# Side-chain substitutions in a minibinder designed against ribonuclease VapC

An arginine on a helix, followed directly by a leucine and one turn later by a second arginine, marked the site examined on ribonuclease VapC from Intrasporangiaceae. The binder was a miniprotein of 72 residues. Nothing here was measured: all structures and effects on binding were computed.

Target sequence: MIVLDASALVDVLVDAPTRLSIEEHLRSADEVLAPELLLIEAASALWRLQRGDLLTEADASEGVSALQRFPVTLVSHDLLLDHAWQLRHSHRITDAFYVALAAHLRVPLLTTDYRLARGVAGVSVISIA

Starting binder sequence: GPDFDEDDPNFLDRAEAFFEEKFGDEDDDSKFAKAARNFIKRYNDFKDGGGDEDEEDLRFIARDILRYFQRQ

Each variant was built on the reference, meaning the best design up to that point, and compared with it. Mutations always refer to the binder. The first reference was the starting design, which had no reliably predicted position on the target.

## 1. Ala35Lys

Carrying Ala35Lys, the binder was predicted to bind worse than the reference. A small methyl group in helix 2 became a long, positively charged side chain. Neither design docked reliably, so no contact could account for the decline.

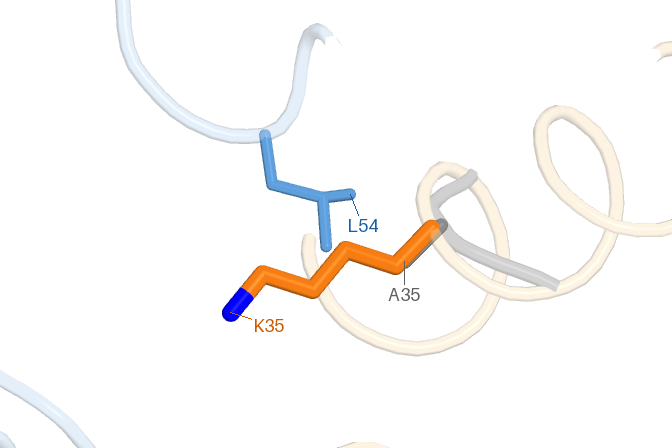
Ala35Lys with target Leu54 in superposed models, with the old side chain gray, the new one orange and target residues blue, as in all close-ups. Throughout, dashed lines are the polar contacts of just the one model drawn; the text goes by what most predictions agree on, which may be fewer bonds.

## 2. Phe32Leu

The Phe32Leu mutation compromised predicted affinity for the target. Leucine kept this helix 2 position hydrophobic but offered less surface than the aromatic ring. With the binding mode still undefined, a loss of packing remained conjecture.

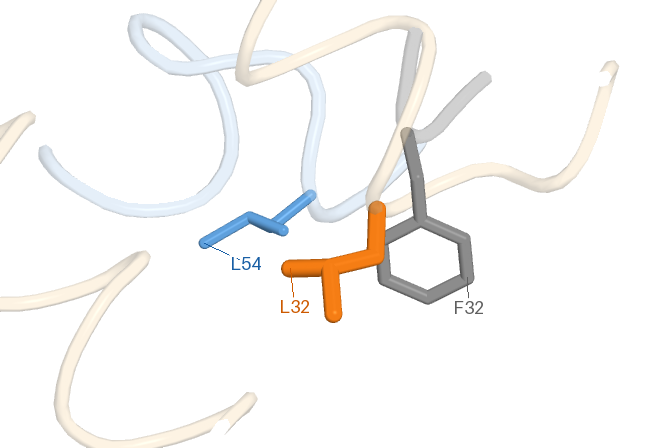
Phe32Leu with target Leu54.

## 3. Asp57Tyr + Ile65Val

Asp57Tyr + Ile65Val, within helix 3 of the binder, disfavored binding in the models. The pair replaced a negative charge with an aromatic ring and shortened a hydrophobic side chain. No dependable complex emerged, and the two effects could not be separated.

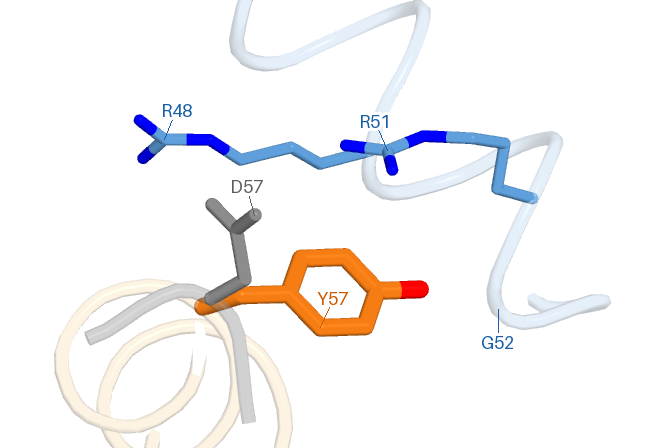
Asp57Tyr with target Arg48, Arg51 and Gly52.

## 4. Asp7Leu + Arg67His

For Asp7Leu + Arg67His, the prediction was, in short, little or no change in binding. An acid in the N-terminal loop became hydrophobic, and a basic residue in helix 3 became shorter and largely neutral. The binder's placement stayed uncertain, and the reference was retained.

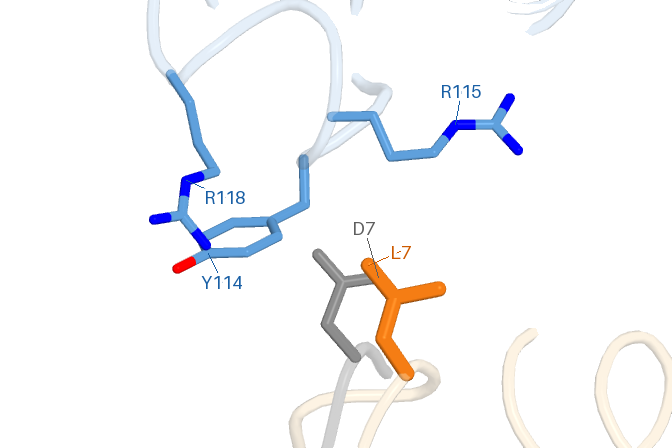
Asp7Leu with target Tyr114, Arg115 and Arg118.

## 5. Ile61Arg + Tyr68Trp

In simulations of the complex, the Ile61Arg + Tyr68Trp variant was predicted to bind less favorably than the reference. Helix 3 received a charge in place of a hydrophobic residue, along with a larger ring. Either could have been unwelcome, but there was no trustworthy interface to inspect.

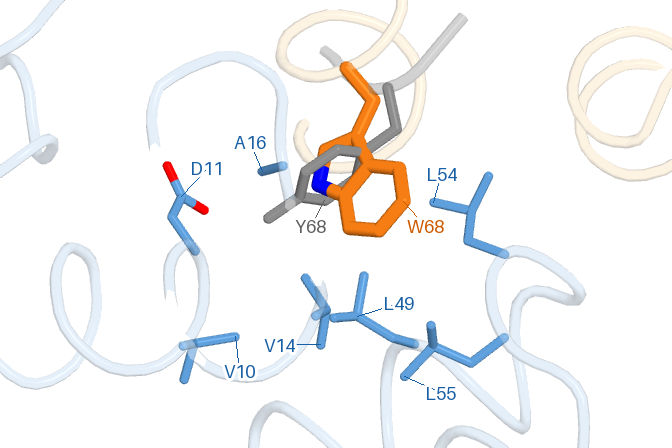
Tyr68Trp with target residues including Asp11, Val14, Leu49 and Leu54.

## 6. Phe60Arg + Arg71Tyr

The predicted affinity of the Phe60Arg + Arg71Tyr variant came out ahead of the reference, and both helix 3 mutations were carried forward. A well-defined complex appeared for the first time. Binder Tyr71 rested against target Pro17, Thr18 and Ala129, a mostly nonpolar patch that plausibly suited a ring. Binder Arg60 lay against target Arg48, although its charge was close to the like charges of both Arg48 and Arg92. Neither mutation could be credited alone.

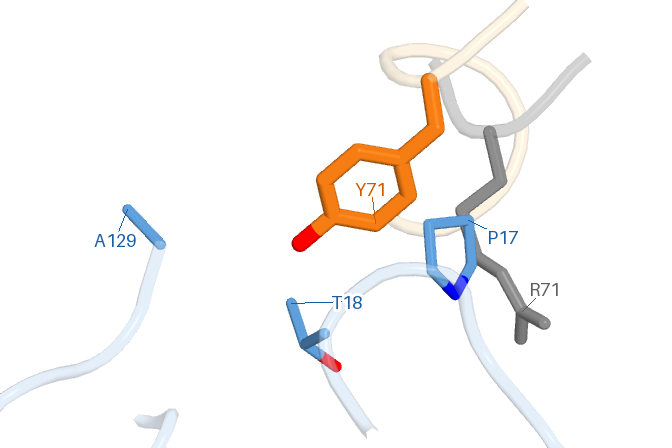
Arg71Tyr with target Pro17, Thr18 and Ala129, the old binder laid onto the new pose.

## 7. Glu6Gln + Tyr68Phe

With Glu6Gln + Tyr68Phe, the binder was predicted to bind far worse than the reference. Binder Glu6, in the loop, had formed a salt bridge with target Arg115. Binder Tyr68, in helix 3, had hydrogen-bonded to target Asp11 and packed against Ala16 and Leu49. The variant lacked both the charge and the hydroxyl, and either omission may explain why it no longer docked reliably.

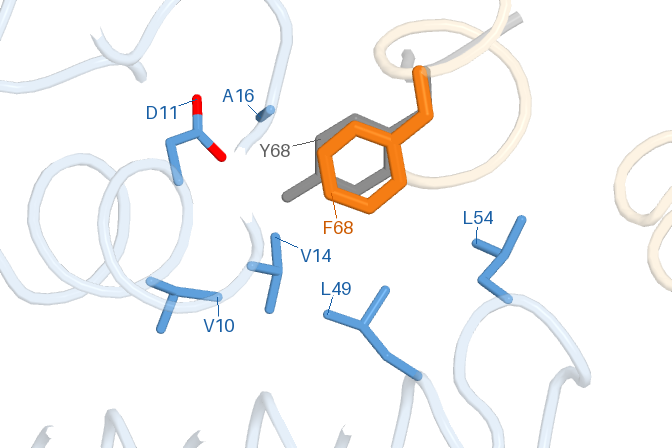
Tyr68Phe with target residues including Asp11, Ala16 and Leu49.

## 8. Asp57Glu + Arg67Glu

The Asp57Glu + Arg67Glu mutations severely compromised modelled affinity. In helix 3 of the reference, Asp57 had formed a salt bridge with target Arg51, and Arg67 another with target Asp11. The variant had no well-defined binding mode. Placing an acid opposite Asp11 was a plausible cause, though the lengthened side chain at position 57 may also have mattered.

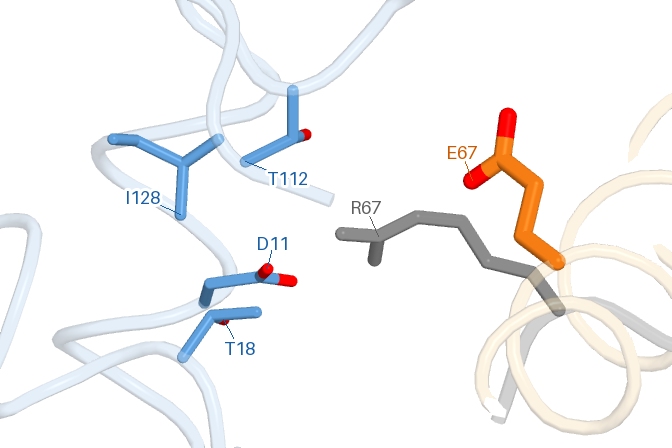
Arg67Glu with target Asp11, Thr18, Thr112 and Ile128, the variant laid onto the earlier pose.

## 9. Glu56Asp + Arg67Tyr

Glu56Asp + Arg67Tyr, within the binding helix, favored predicted binding and became part of the reference. Binder position 56 made no lasting target contact before or after. At position 67, the salt bridge to target Asp11 gave way to a hydrogen bond and packing against the same residue, while binder Tyr68 gained contact with target Val14. Asp11 thus appeared to accept a neutral donor, although the tyrosine's contribution was not isolated.

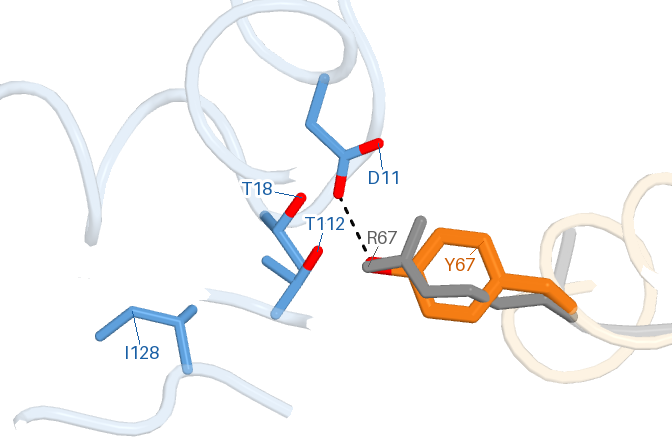
Arg67Tyr with target Asp11, Thr18, Thr112 and Ile128.

## 10. Asn38Trp

For Asn38Trp, the short answer was that binding was expected to be worse. Binder Asn38, in helix 2, had packed against target Asp53 and hydrogen-bonded to it. Tryptophan instead bonded to the backbone of target Arg51 and lay against Arg51 and Gly52.

Binder Asp5 gained a salt bridge to target Arg118, but binder Ala35, Arg42 and Ile65 lost their contacts with target Asp53, the Arg51 backbone and Leu54, respectively. The bulky ring probably displaced its neighbors from this target loop.

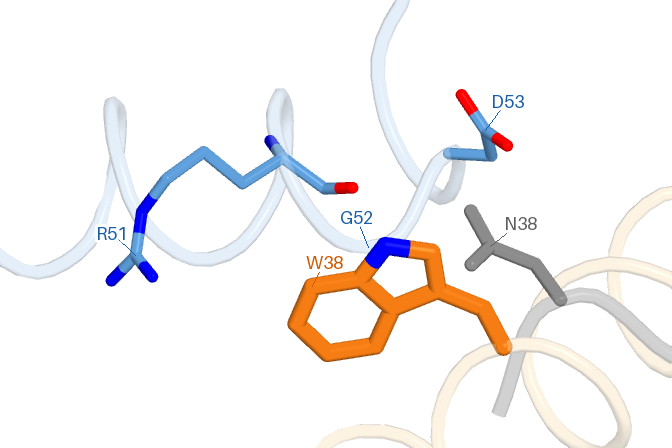
Asn38Trp with target Arg51, Gly52 and Asp53.

## 11. Ile61Val + Tyr68His

In the simulated complex, the Ile61Val + Tyr68His variant was predicted to bind far less favorably than the reference. Binder Ile61 had packed against target Arg48, while Tyr68 had bonded to target Asp11 and covered Val14, Ala16 and Leu49. Both helix 3 replacements were smaller, and the binder's position became uncertain. Reduced reach and hydrophobic surface at either position could have been responsible.

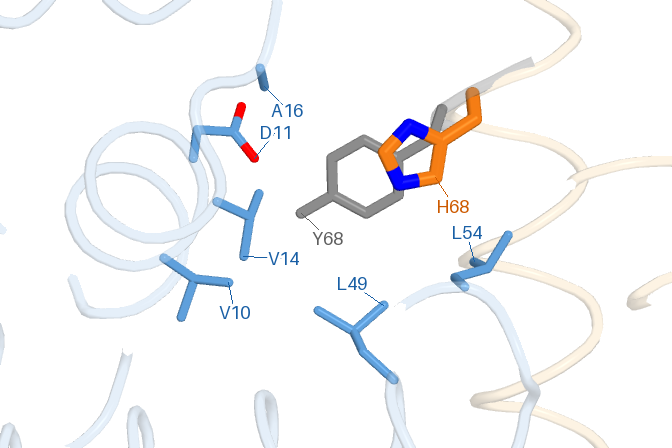
Tyr68His with target residues including Asp11, Val14, Ala16 and Leu49, the variant laid onto the earlier pose.

## 12. Arg60Phe

The computed affinity of the Arg60Phe variant came out about even with the reference, so the mutation was not adopted. The restored phenylalanine still packed against target Arg48, without bringing a positive charge near Arg48 and Arg92. Binder Ile61 also gained contact with target Gly52. Why these apparent advantages yielded no gain was not evident from the contacts.

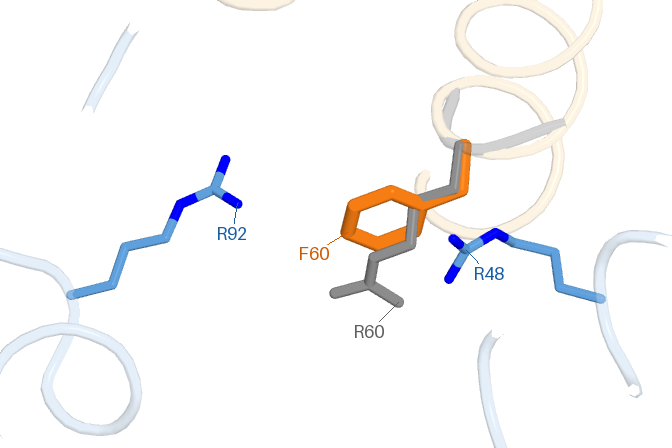
Arg60Phe with target Arg48 and Arg92.

## 13. Tyr71Arg

Carrying Tyr71Arg, the binder was predicted to bind much like the reference, which kept its tyrosine. Arginine only grazed target Pro17, Thr18 and Ala129, where the ring had packed. Tyrosine's contact there apparently added little in this background. Each mutation of variant 6 had now been reversed singly without a clear predicted cost, leaving that earlier gain unassigned.

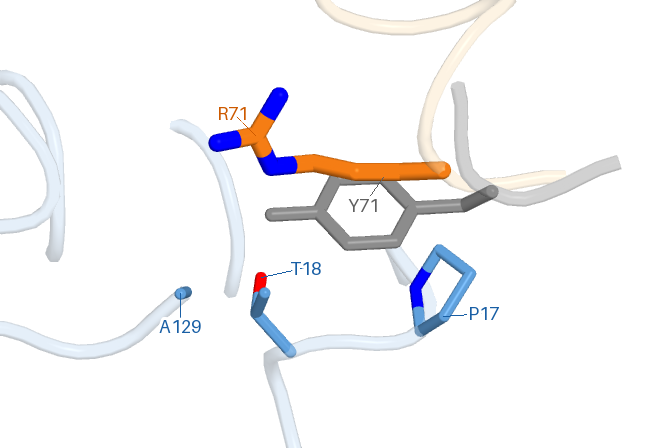
Tyr71Arg with target Pro17, Thr18 and Ala129.

## 14. Asp29Pro + Lys31Met

The Asp29Pro + Lys31Met mutations sharply reduced predicted affinity. Binder Asp29, in a loop, had made no persistent target contact, whereas Lys31 in helix 2 had packed against target Leu54. The variant could not be placed reliably. Methionine should be able to pack against leucine, so the contacts offered little explanation; proline may have altered the backbone leading into the helix.

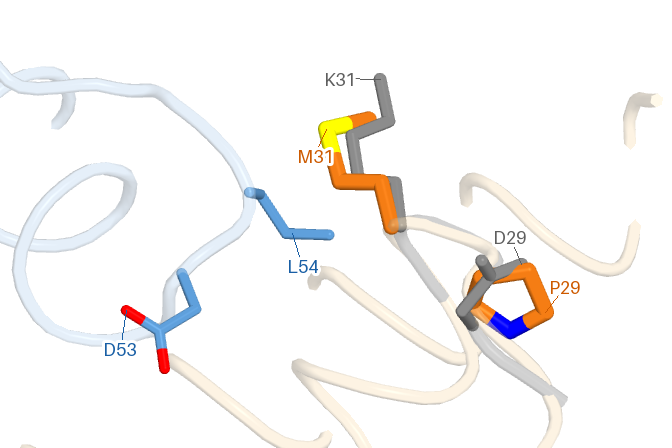
Asp29Pro + Lys31Met with target Asp53 and Leu54, the variant laid onto the earlier pose.

## 15. Tyr71Leu

Tyr71Leu, at the end of the binding helix, favored binding in the models and was carried forward. Leucine kept the packing against target Pro17 and Thr18 but gave up Ala129. Elsewhere, binder Asp5 and the backbone of Glu6 gained hydrogen bonds to target Tyr114, and binder Arg42 no longer lay near the like charge of target Arg51. A compact aliphatic side chain may have let the whole binder settle better than tyrosine did.

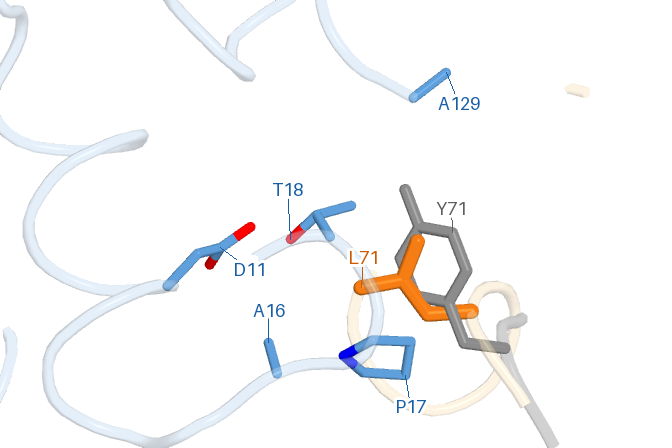
Tyr71Leu with target residues including Pro17, Thr18 and Ala129.

## 16. Asp5His + Leu71Arg

For Asp5His + Leu71Arg, the prediction was, in brief, worse binding. Binder His5 packed against target Tyr114 in place of the aspartate's hydrogen bond, and Arg71 made only glancing contact where leucine had packed against target Pro17 and Thr18. Binder Asp7 gained a hydrogen bond to Tyr114, but the Glu6 backbone lost its own, and binder Arg42 again approached target Arg51. The decline was consistent with a preference for leucine at position 71, though His5 may have contributed.

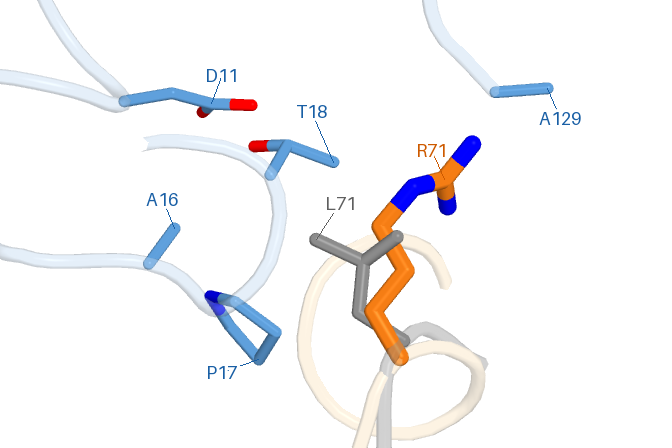
Leu71Arg with target residues including Pro17, Thr18 and Ala129.

## 17. Phe32Leu + Asp64Thr

From simulations, the Phe32Leu + Asp64Thr variant was expected to bind far less favorably than the reference. Binder Phe32 had packed against target Leu54, and Asp64 in helix 3 had formed a salt bridge with target Arg48 while touching Leu49. No reliable complex remained. Phe32Leu alone had already been predicted to be unfavorable in the starting design, but threonine, which is uncharged and branched close to the backbone, may also have fitted poorly.

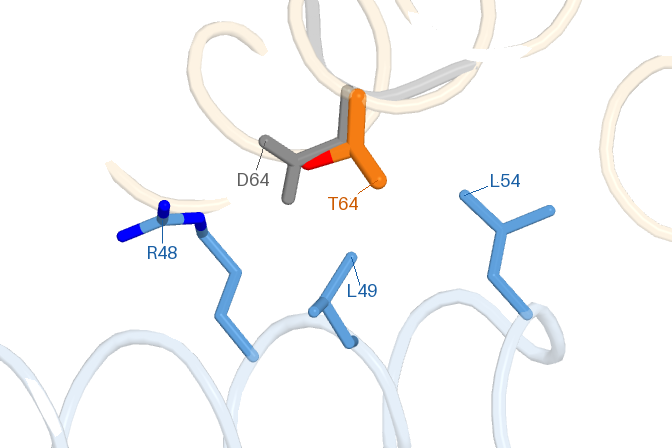
Asp64Thr with target Arg48, Leu49 and Leu54, the variant laid onto the earlier pose.

## 18. Arg60Phe + Asp64Asn

The predicted affinity of the Arg60Phe + Asp64Asn variant came out ahead of the reference, and both mutations were kept. Binder Phe60 packed across target Ala45, Arg48 and Leu49, free of the arginine's charge conflict. Binder Asn64 retained contact with Leu49 but gave up the salt bridge to Arg48, which was evidently dispensable here.

Binder Asn38 gained packing against target Gly52 and Asp53. However, binder Lys31 left target Leu54, the Glu6 backbone lost its bond to target Tyr114, and binder Arg42 exchanged its bond to the target Arg51 backbone for proximity to that residue's charge. Since Arg60Phe alone had been neutral in an earlier background, the gain may have come from Asn64 or from the combination.

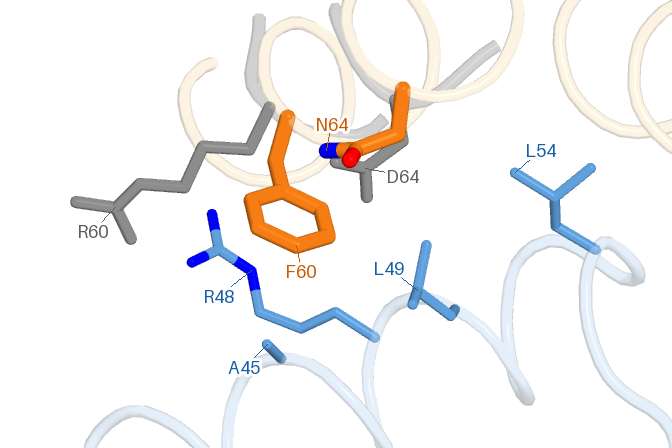
Arg60Phe + Asp64Asn with target Ala45, Arg48, Leu49 and Leu54.

## Final design and preferences of the target

Variant 18 was the best design overall, with a confidently modelled interface and far better predicted binding than the start. It differed from the starting binder by Glu56Asp + Asp64Asn + Arg67Tyr + Arg71Leu.

Final binder sequence: GPDFDEDDPNFLDRAEAFFEEKFGDEDDDSKFAKAARNFIKRYNDFKDGGGDEDEDDLRFIARNILYYFQLQ

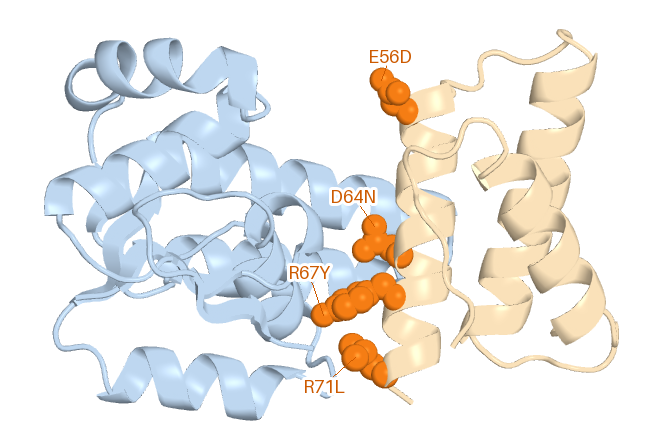
The final complex, with the target pale blue, the binder pale orange and side chains that differ from the start as orange spheres.

The predictions favored a hydrophobic binder face over target Ala45, Leu49 and Leu54, formed by Phe32, Ala35, Phe60, Ile61 and Ile65, with neutral Asn64 alongside. They also favored tyrosines at binder positions 67 and 68, each able to pack against and hydrogen-bond to target Asp11, and a compact leucine at position 71 against target Pro17 and Thr18. Polar contacts completed the modelled interface: binder Asp5 with target Tyr114, Glu6 and Asp7 with target Arg115, Asp57 with target Arg48, and the small Asn38 with target Asp53.

The predictions argued against a bulky ring at binder position 38, leucine at position 32 and lysine at position 35, the last tested only in the starting design. On the weaker evidence of paired mutations, they also disfavored an acid facing target Asp11 and any of the tested replacements of binder Ile61 or Tyr68.